A lone tryptophan sits on a helix of this target, an unannotated protein from Verrucomicrobiota (possibly just one domain of it). The site around it takes in several glutamates and runs out into a loop of leucine, asparagine and prolines.

The target sequence was: MNVEENENIKQLLATNATLVQQKKALGWLADYCEESYILNLPPSTAALTALEKYAKKAKADAALKRRAAKLAKQYKLR

The binder, a nanobody, started as: EVQLVESGGGLVRAGGSLRLSCAASLRSSGSRIYAYGWFRQDPGKEREFVAAIRYDGDVTSYPDSVKGRFTISKDNARNAVYLQMNNLKPEDTAVYYCAVSSYNRARDSFRFYWGQGTQVTVSS

Predicted structure:
């Protein structure tokens, strides 16, 4: 699972990622967080950090940033 | 596709111990296990989370109701997961289900699979 996690984190945060690539990567991370939640397992620190970084990007889509912030907040205090 | 077979249930007196086992068979290439879990269910109630362990590493989780009494473990070489249940109480009586979360790269999706369940009965 670490390979897919690393790929999606990299794609989410890449400076040259398109909006479509960002949506796909964020979608993967959302599914990963939900699966972790169902099993009461914490998402990785790297995944949570990536979501927080993305939420603070100056030049990213506002709706995607809000989604990333919600995911990070939901899993931050597990 | 993942198939799960549970075993090890039975009748035990309060304070006793049981060990549950579950073997997973992966039938499609490109699928890999993300995590194993155990859930339990009384008739007429929703399934209750009991334990989980990641396939990669040793991260585990338990609810307070079983923490300190139940231990989940795994053998990834055999795609197997176990639940050691100690100091059993009548409240632990339930059908116990093995669960597997699988990720398939071609479908880019997670899927849950459930076993058939094994009955655990704890008498006072």
């Amino acid at each position: 699972m670490n390979v897919e996690e690393n790929e999606n984190i990299k794609q989410l945060l890449a400076t040259n990622a398109t909006l479509v690539q960002q949506k796909k990567a964020l979608g993967w991370l959302a599914d990963y967080c939900e699966e972790s939640y169902i099993l009461n397992l914490p998402p990785s620190t790297a995944a949570l950090t990536a979501l927080e970084k993305y939420a603070k990007k100056a030049k990213a889509d506002a709706a995607l940033k809000r989604r990333a912030a919600k995911l990070a907040k939901q899993y931050k205090l597990r | 596709e993942v198939q799960l077979v549970e075993s090890g249930g039975g009748l035990v007196r309060a304070g006793g111990s049981l060990r549950l086992s579950c073997a997973a068979s992966l039938r499609s290439s490109g699928s890999r296990i993300y995590a194993y879990g155990w859930f339990r269910q009384d008739p007429g109630k929703e399934r209750e989370f009991v334990a989980a362990i990641r396939y990669d590493g040793d991260v585990t989780s338990y609810p307070d109701s079983v923490k300190g009494r139940f231990t989940i473990s795994k053998d990834n070489a055999r795609n197997a997961v176990y639940l050691q249940m100690n100091n059993l109480k009548p409240e632990d009586t339930a059908v116990y289900y093995c669960a597997v979360s699988s990720y398939n790269r071609a479908r880019d999706s997670f899927r849950f699979y459930w076993g058939q369940g094994t009955q655990v009965t704890v008498s006072s």

All structures here were computed, and every change in binding is a prediction rather than a measurement. Residues are numbered sequentially along each chain, not by an antibody scheme.

In the starting design, which served as the first lead, the binder's CDR3 laid Y103 and F110 against that tryptophan, target W28. Binder R32 and R105 formed salt bridges with target E4, while CDR2 and two framework phenylalanines covered target L39 through P42.

Y34T+F112W was computed to be unfavorable. In CDR1, Y34 had rested against target M1, Y32 and E35 and hydrogen-bonded to S36, whereas threonine offered only a hydrogen bond to E35. In CDR3, W112 kept its hold on target I38 and L39 and added E35, but framework F39 lost target L39. Either swap could have been responsible.

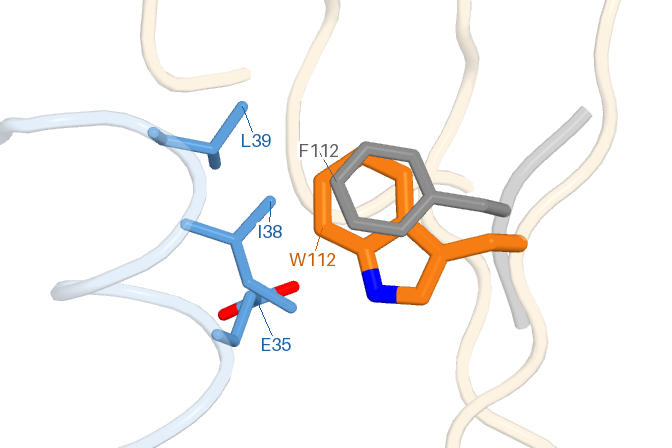
F112W is shown beside target E35, I38 and L39, with the old side chain gray, the new one orange and target residues blue. Throughout, dashed lines are the polar contacts of just the one model drawn; the text follows the consensus of the predictions, so the two can differ.

Y34R+G57D was predicted to be neutral. Arginine still lay along target Y32 and E35 and formed a salt bridge with the latter, which may have offset losing the ring. D57, in CDR2, made no lasting contact with the target.

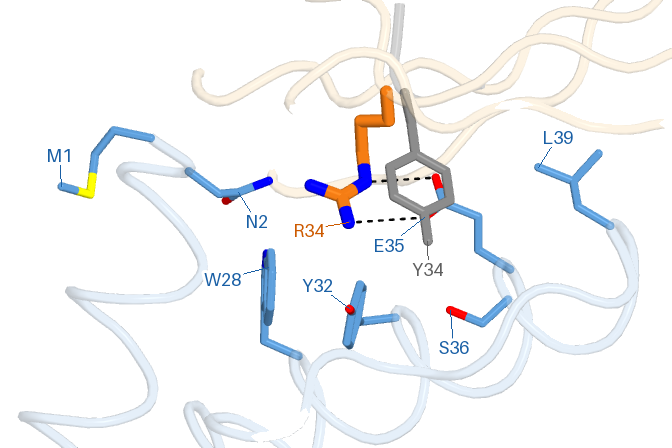
Y34R is shown with target Y32, E35 and S36.

Predicted affinity was lower for V59Y+F110R. In CDR2, V59 had sat against target P42, but tyrosine merely grazed L41. R110 kept most of the phenylalanine's partners but lost target M1, and a charged side chain may be a poor match for the target's W28 and Y32 rings.

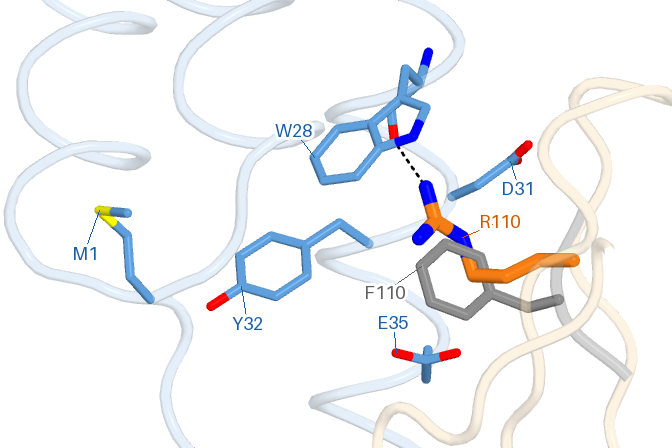
F110R is shown with target M1, W28 and Y32.

V59Y+F112A was also disfavored by the calculation. This time Y59 did settle against target L41 and P42, while A112 fell short of target I38 and L39. Uncovering those hydrophobic side chains was a plausible cost, though the tyrosine could have contributed too.

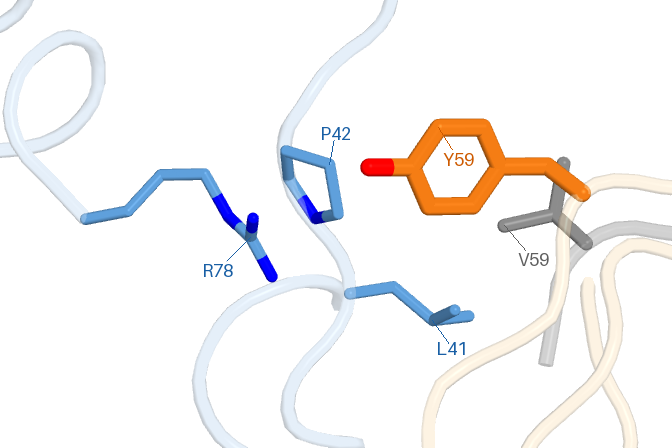
V59Y is shown with target L41 and P42.

The predicted effect of Y34I+Y103R was strongly negative. The mutant could not be placed reliably on the target, so its contacts were unknown. It had given up two interface tyrosines, including Y103, which had touched target M1, E4 and W28 and hydrogen-bonded to the tryptophan.

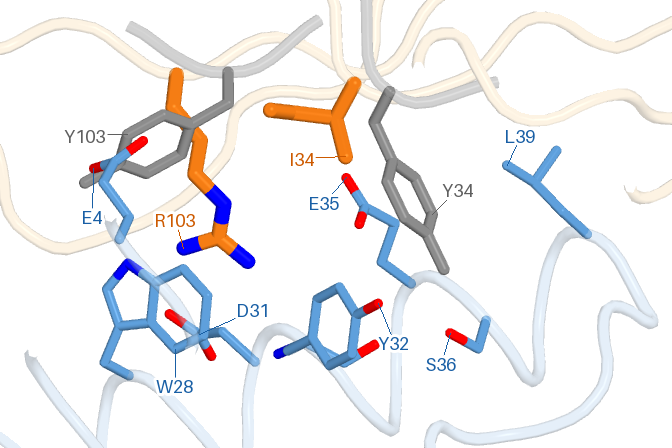
Y34I and Y103R are shown with target E4, W28, Y32 and E35.

Y34R+R105S left predicted affinity about the same. R34 again paired with target E35, as did binder R54, while serine at CDR3 position 105 gave up the salt bridges to target E4 and E7. The new charge pairs may have balanced the lost ones.

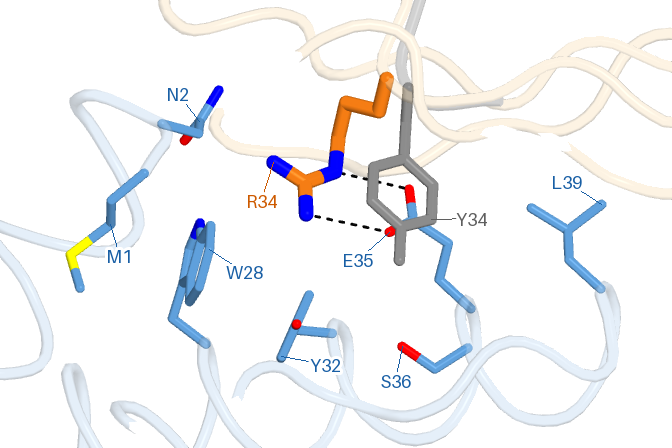
Y34R is shown with target W28, Y32 and E35.

A35N+R111N was computed to be neutral. In CDR1, N35 made fuller contact with target L39 and L41 than alanine had, although a polar amide probably gains little against leucines. In CDR3, R111 had only brushed target E35, so there was little to lose.

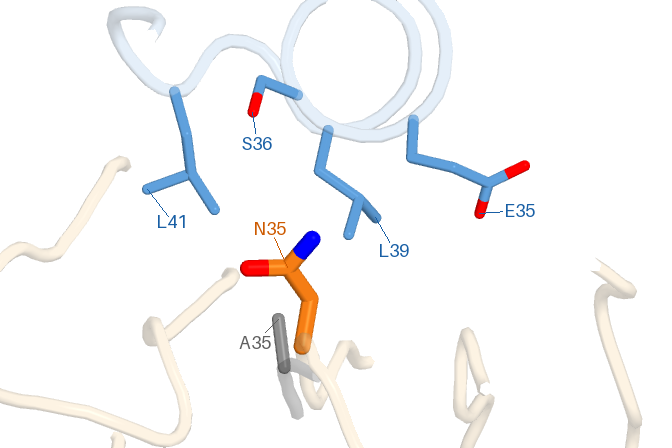
A35N is shown with target L39 and L41.

The calculation neither favored nor disfavored I53T+S101V. In CDR3, valine traded the serine's hydrogen bond to target E35 for hydrophobic contact with L39, perhaps an even exchange. CDR2 position 53 stayed at the fringe of target L41.

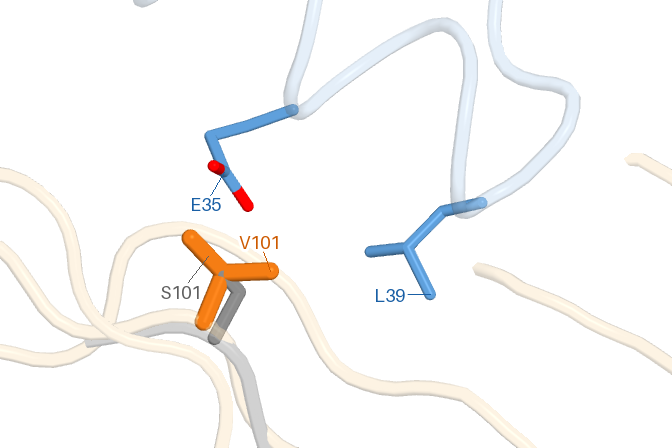
S101V is shown with target E35 and L39.

S101D+Y103R was predicted to be severely deleterious, and no trustworthy model of the complex emerged. Aspartate would have put a negative charge beside target E35. Y103R had now appeared in two large losses, which cast suspicion on it, although it was never tested alone.

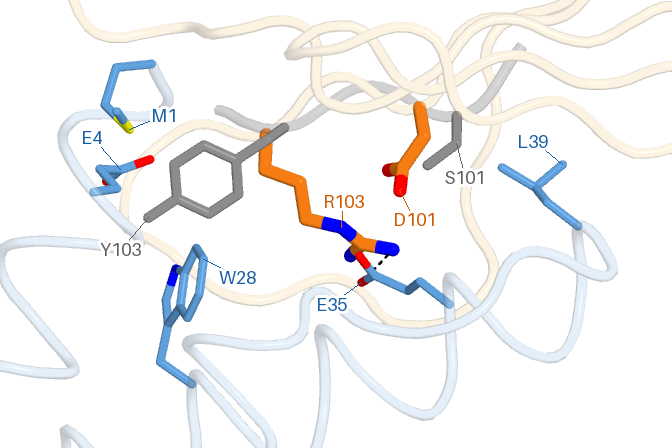
S101D and Y103R are shown with target E4, W28 and E35.

Y103G+A106E lowered predicted affinity. Glycine retained none of the tyrosine's contacts with target M1, E4 and W28. CDR3 position 106 had no steady partner before or after, so the missing ring was the likelier cause, though added negative charge near an acidic surface may also have mattered.

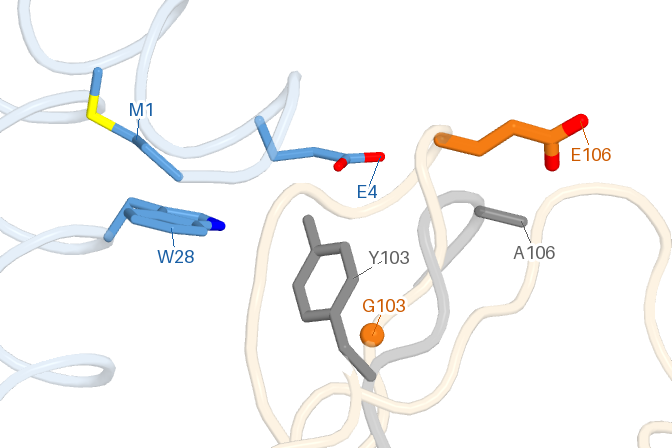
Y103G and A106E are shown with target M1, E4 and W28.

R54M+Y103F had essentially no predicted effect. F103 still covered target M1, E4 and W28 without the hydrogen bond, suggesting that the ring mattered more than its hydroxyl. In CDR2, M54 replaced a hydrogen bond to the target's P42 backbone with contact against L41, and binder D108 gained a salt bridge to target K24.

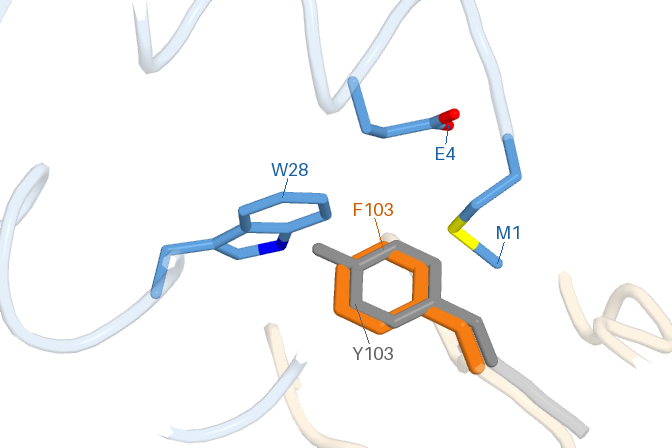
Y103F is shown with target M1, E4 and W28.

Y103M+R105H was likewise predicted to be neutral. M103 left target W28 to lie against N2 and E4, and H105 touched target E4 without the former salt bridges. The contacts did not explain why these losses were tolerated.

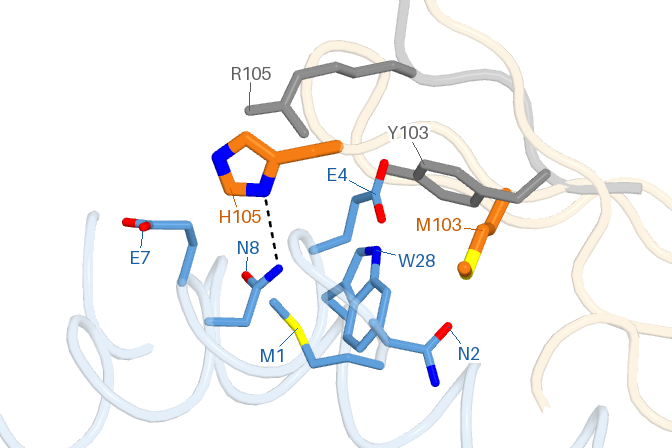
Y103M and R105H are shown with target N2, E4, E7 and W28.

The calculation disfavored V59P+Y103V. P59 lost contact with target P42, and V103 found no steady partner. Like glycine, valine seemed too short to span the gap from binder position 103 to the target.

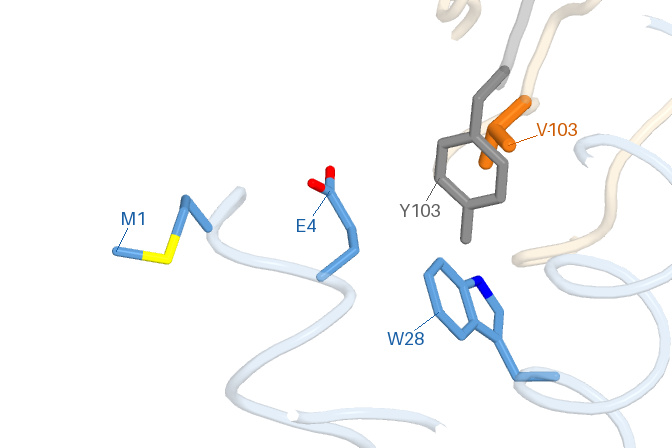
Y103V is shown with target M1, E4 and W28.

For A52I+R105V, the predicted effect was negative. In CDR2, I52 touched target L39 and L41 just as alanine had, but framework F39 and F49 both lost target L39, as though wedged away by the extra bulk. V105 also dropped its salt bridges, a loss that earlier mutants had absorbed.

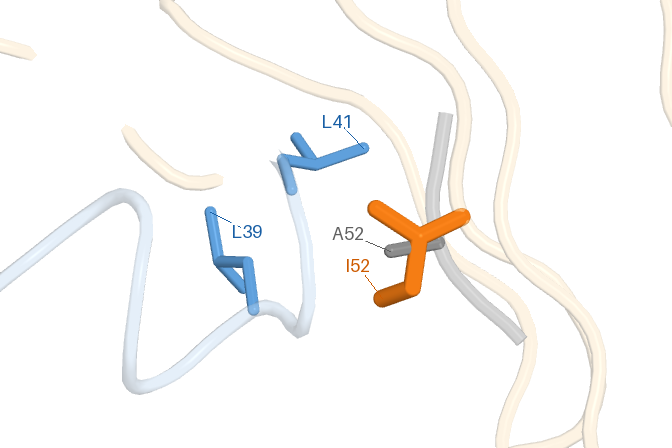
A52I is shown with target L39 and L41.

A52F+S61T was computed to be unfavorable as well. In CDR2, T61 kept the hydrogen bond to the target's N40 backbone but lost the one to its side chain. With F52, both framework phenylalanines again parted from target L39, strengthening the inference that binder position 52 had little room to spare.

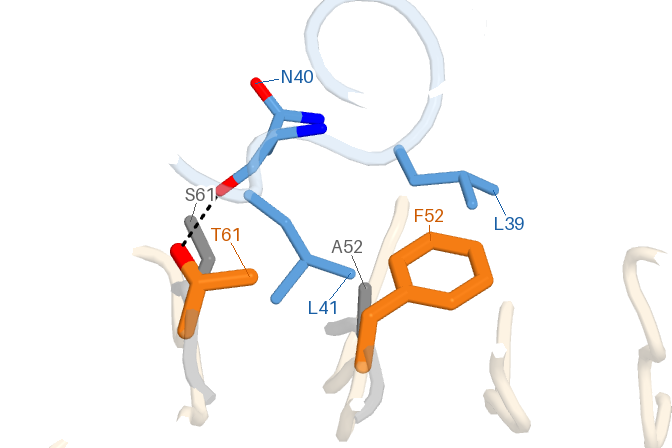
A52F and S61T are shown with target L39, N40 and L41.

Predicted affinity hardly changed with D56S+Y103F. Serine in CDR2 gave up a hydrogen bond to the target's M1 backbone, while F103 stayed against target E4 and W28. Neither that bond nor the tyrosine's hydroxyl appeared essential, and the starting design remained the current lead.

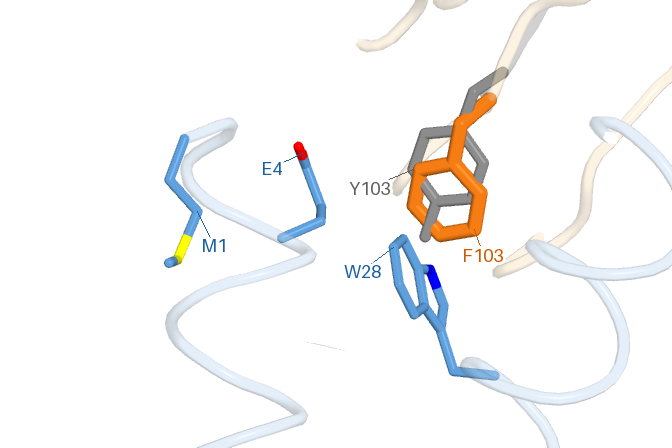
Y103F is shown with target M1, E4 and W28.

R54Y+F112L was predicted to be beneficial and became the current lead. Y54 preserved the arginine's hydrogen bond to the target's P42 backbone, added one to S36 and lay against L41 and P42. Tyrosine thus combined polar bonding with the kind of hydrophobic contact methionine had offered. L112 only skimmed target E35, I38 and L39, so Y54 was the more plausible source of the gain, though the swaps were not separated.

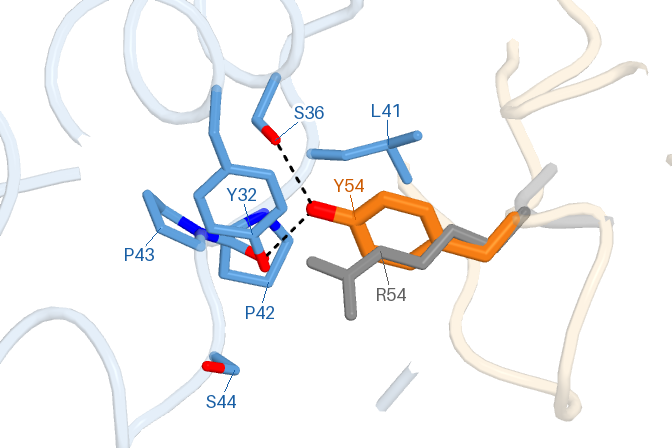
R54Y is shown with target S36, L41 and P42.

Adding Y34F+G57D raised predicted affinity again, and this mutant became the current lead. F34 lost the hydrogen bond to target S36, kept Y32 and E35, and regained M1, while binder S61 picked up target L41. With binder Y54 now bonding to target S36, the old hydroxyl may have been redundant. D57 again had no steady contact, but an indirect contribution could not be excluded.

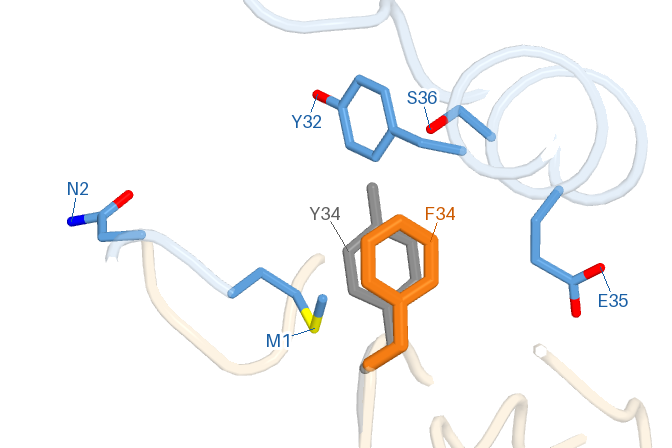
Y34F is shown with target M1, Y32, E35 and S36.

Against that lead, S101H+Y103S was strongly disfavored by the calculation. H101 kept a hydrogen bond to target E35 and reached L39, but S103 abandoned target M1 and W28, making only a hydrogen bond to E4. The disturbance extended to CDR1, where R32 lost its salt bridge to target E4 and F34 lost contact with target E35.

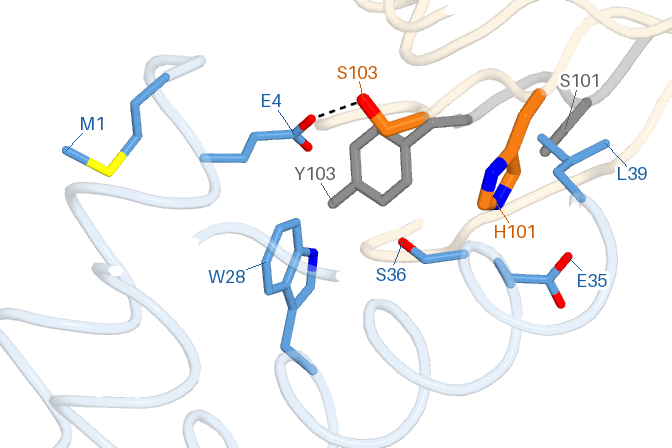
S101H and Y103S are shown with target E4, W28, E35 and L39.

The best design overall carried Y34F+R54Y+G57D+F112L. Its interface was modelled with confidence, and its predicted affinity was far higher than that of the starting design.

Its sequence was: EVQLVESGGGLVRAGGSLRLSCAASLRSSGSRIFAYGWFRQDPGKEREFVAAIYYDDDVTSYPDSVKGRFTISKDNARNAVYLQMNNLKPEDTAVYYCAVSSYNRARDSFRLYWGQGTQVTVSS

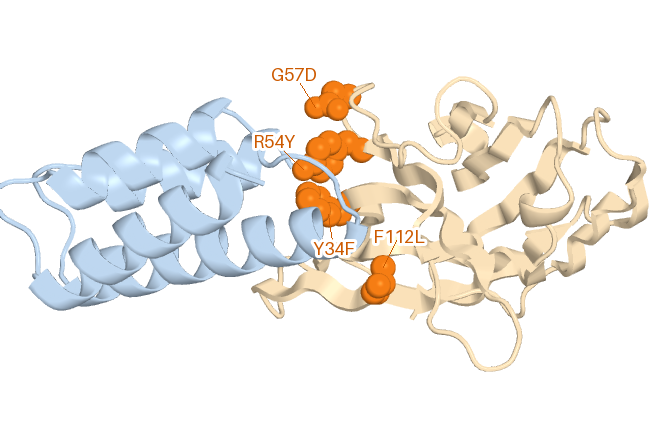
The final complex is shown with the target pale blue, the binder pale orange and the side chains that differ from the start as orange spheres.

Taken together, the predictions favored a binder that covered the target's M1, W28 and Y32 with aromatic rings, supplied by binder F34, Y103 and F110. Binder position 103 tolerated phenylalanine or methionine, but every mutant with glycine, valine, serine or arginine there fared worse. Facing the target's L39 to P42 stretch, the favored binder had a tyrosine at 54 for both contact and hydrogen bonding, a valine at 59, and a small residue at 52 that let framework F39 and F49 reach target L39.

Binder R32, R105 and D108 paired with opposite charges on the target, although R105 could be replaced in some combinations, and binder position 112 accepted phenylalanine or leucine. Because swaps always came in pairs, these preferences remain inferences. The predictions argued chiefly against a short or positively charged side chain at binder position 103 and against bulk at 52, and more tentatively against alanine at 112, arginine at 110 or an acid at 101 beside target E35.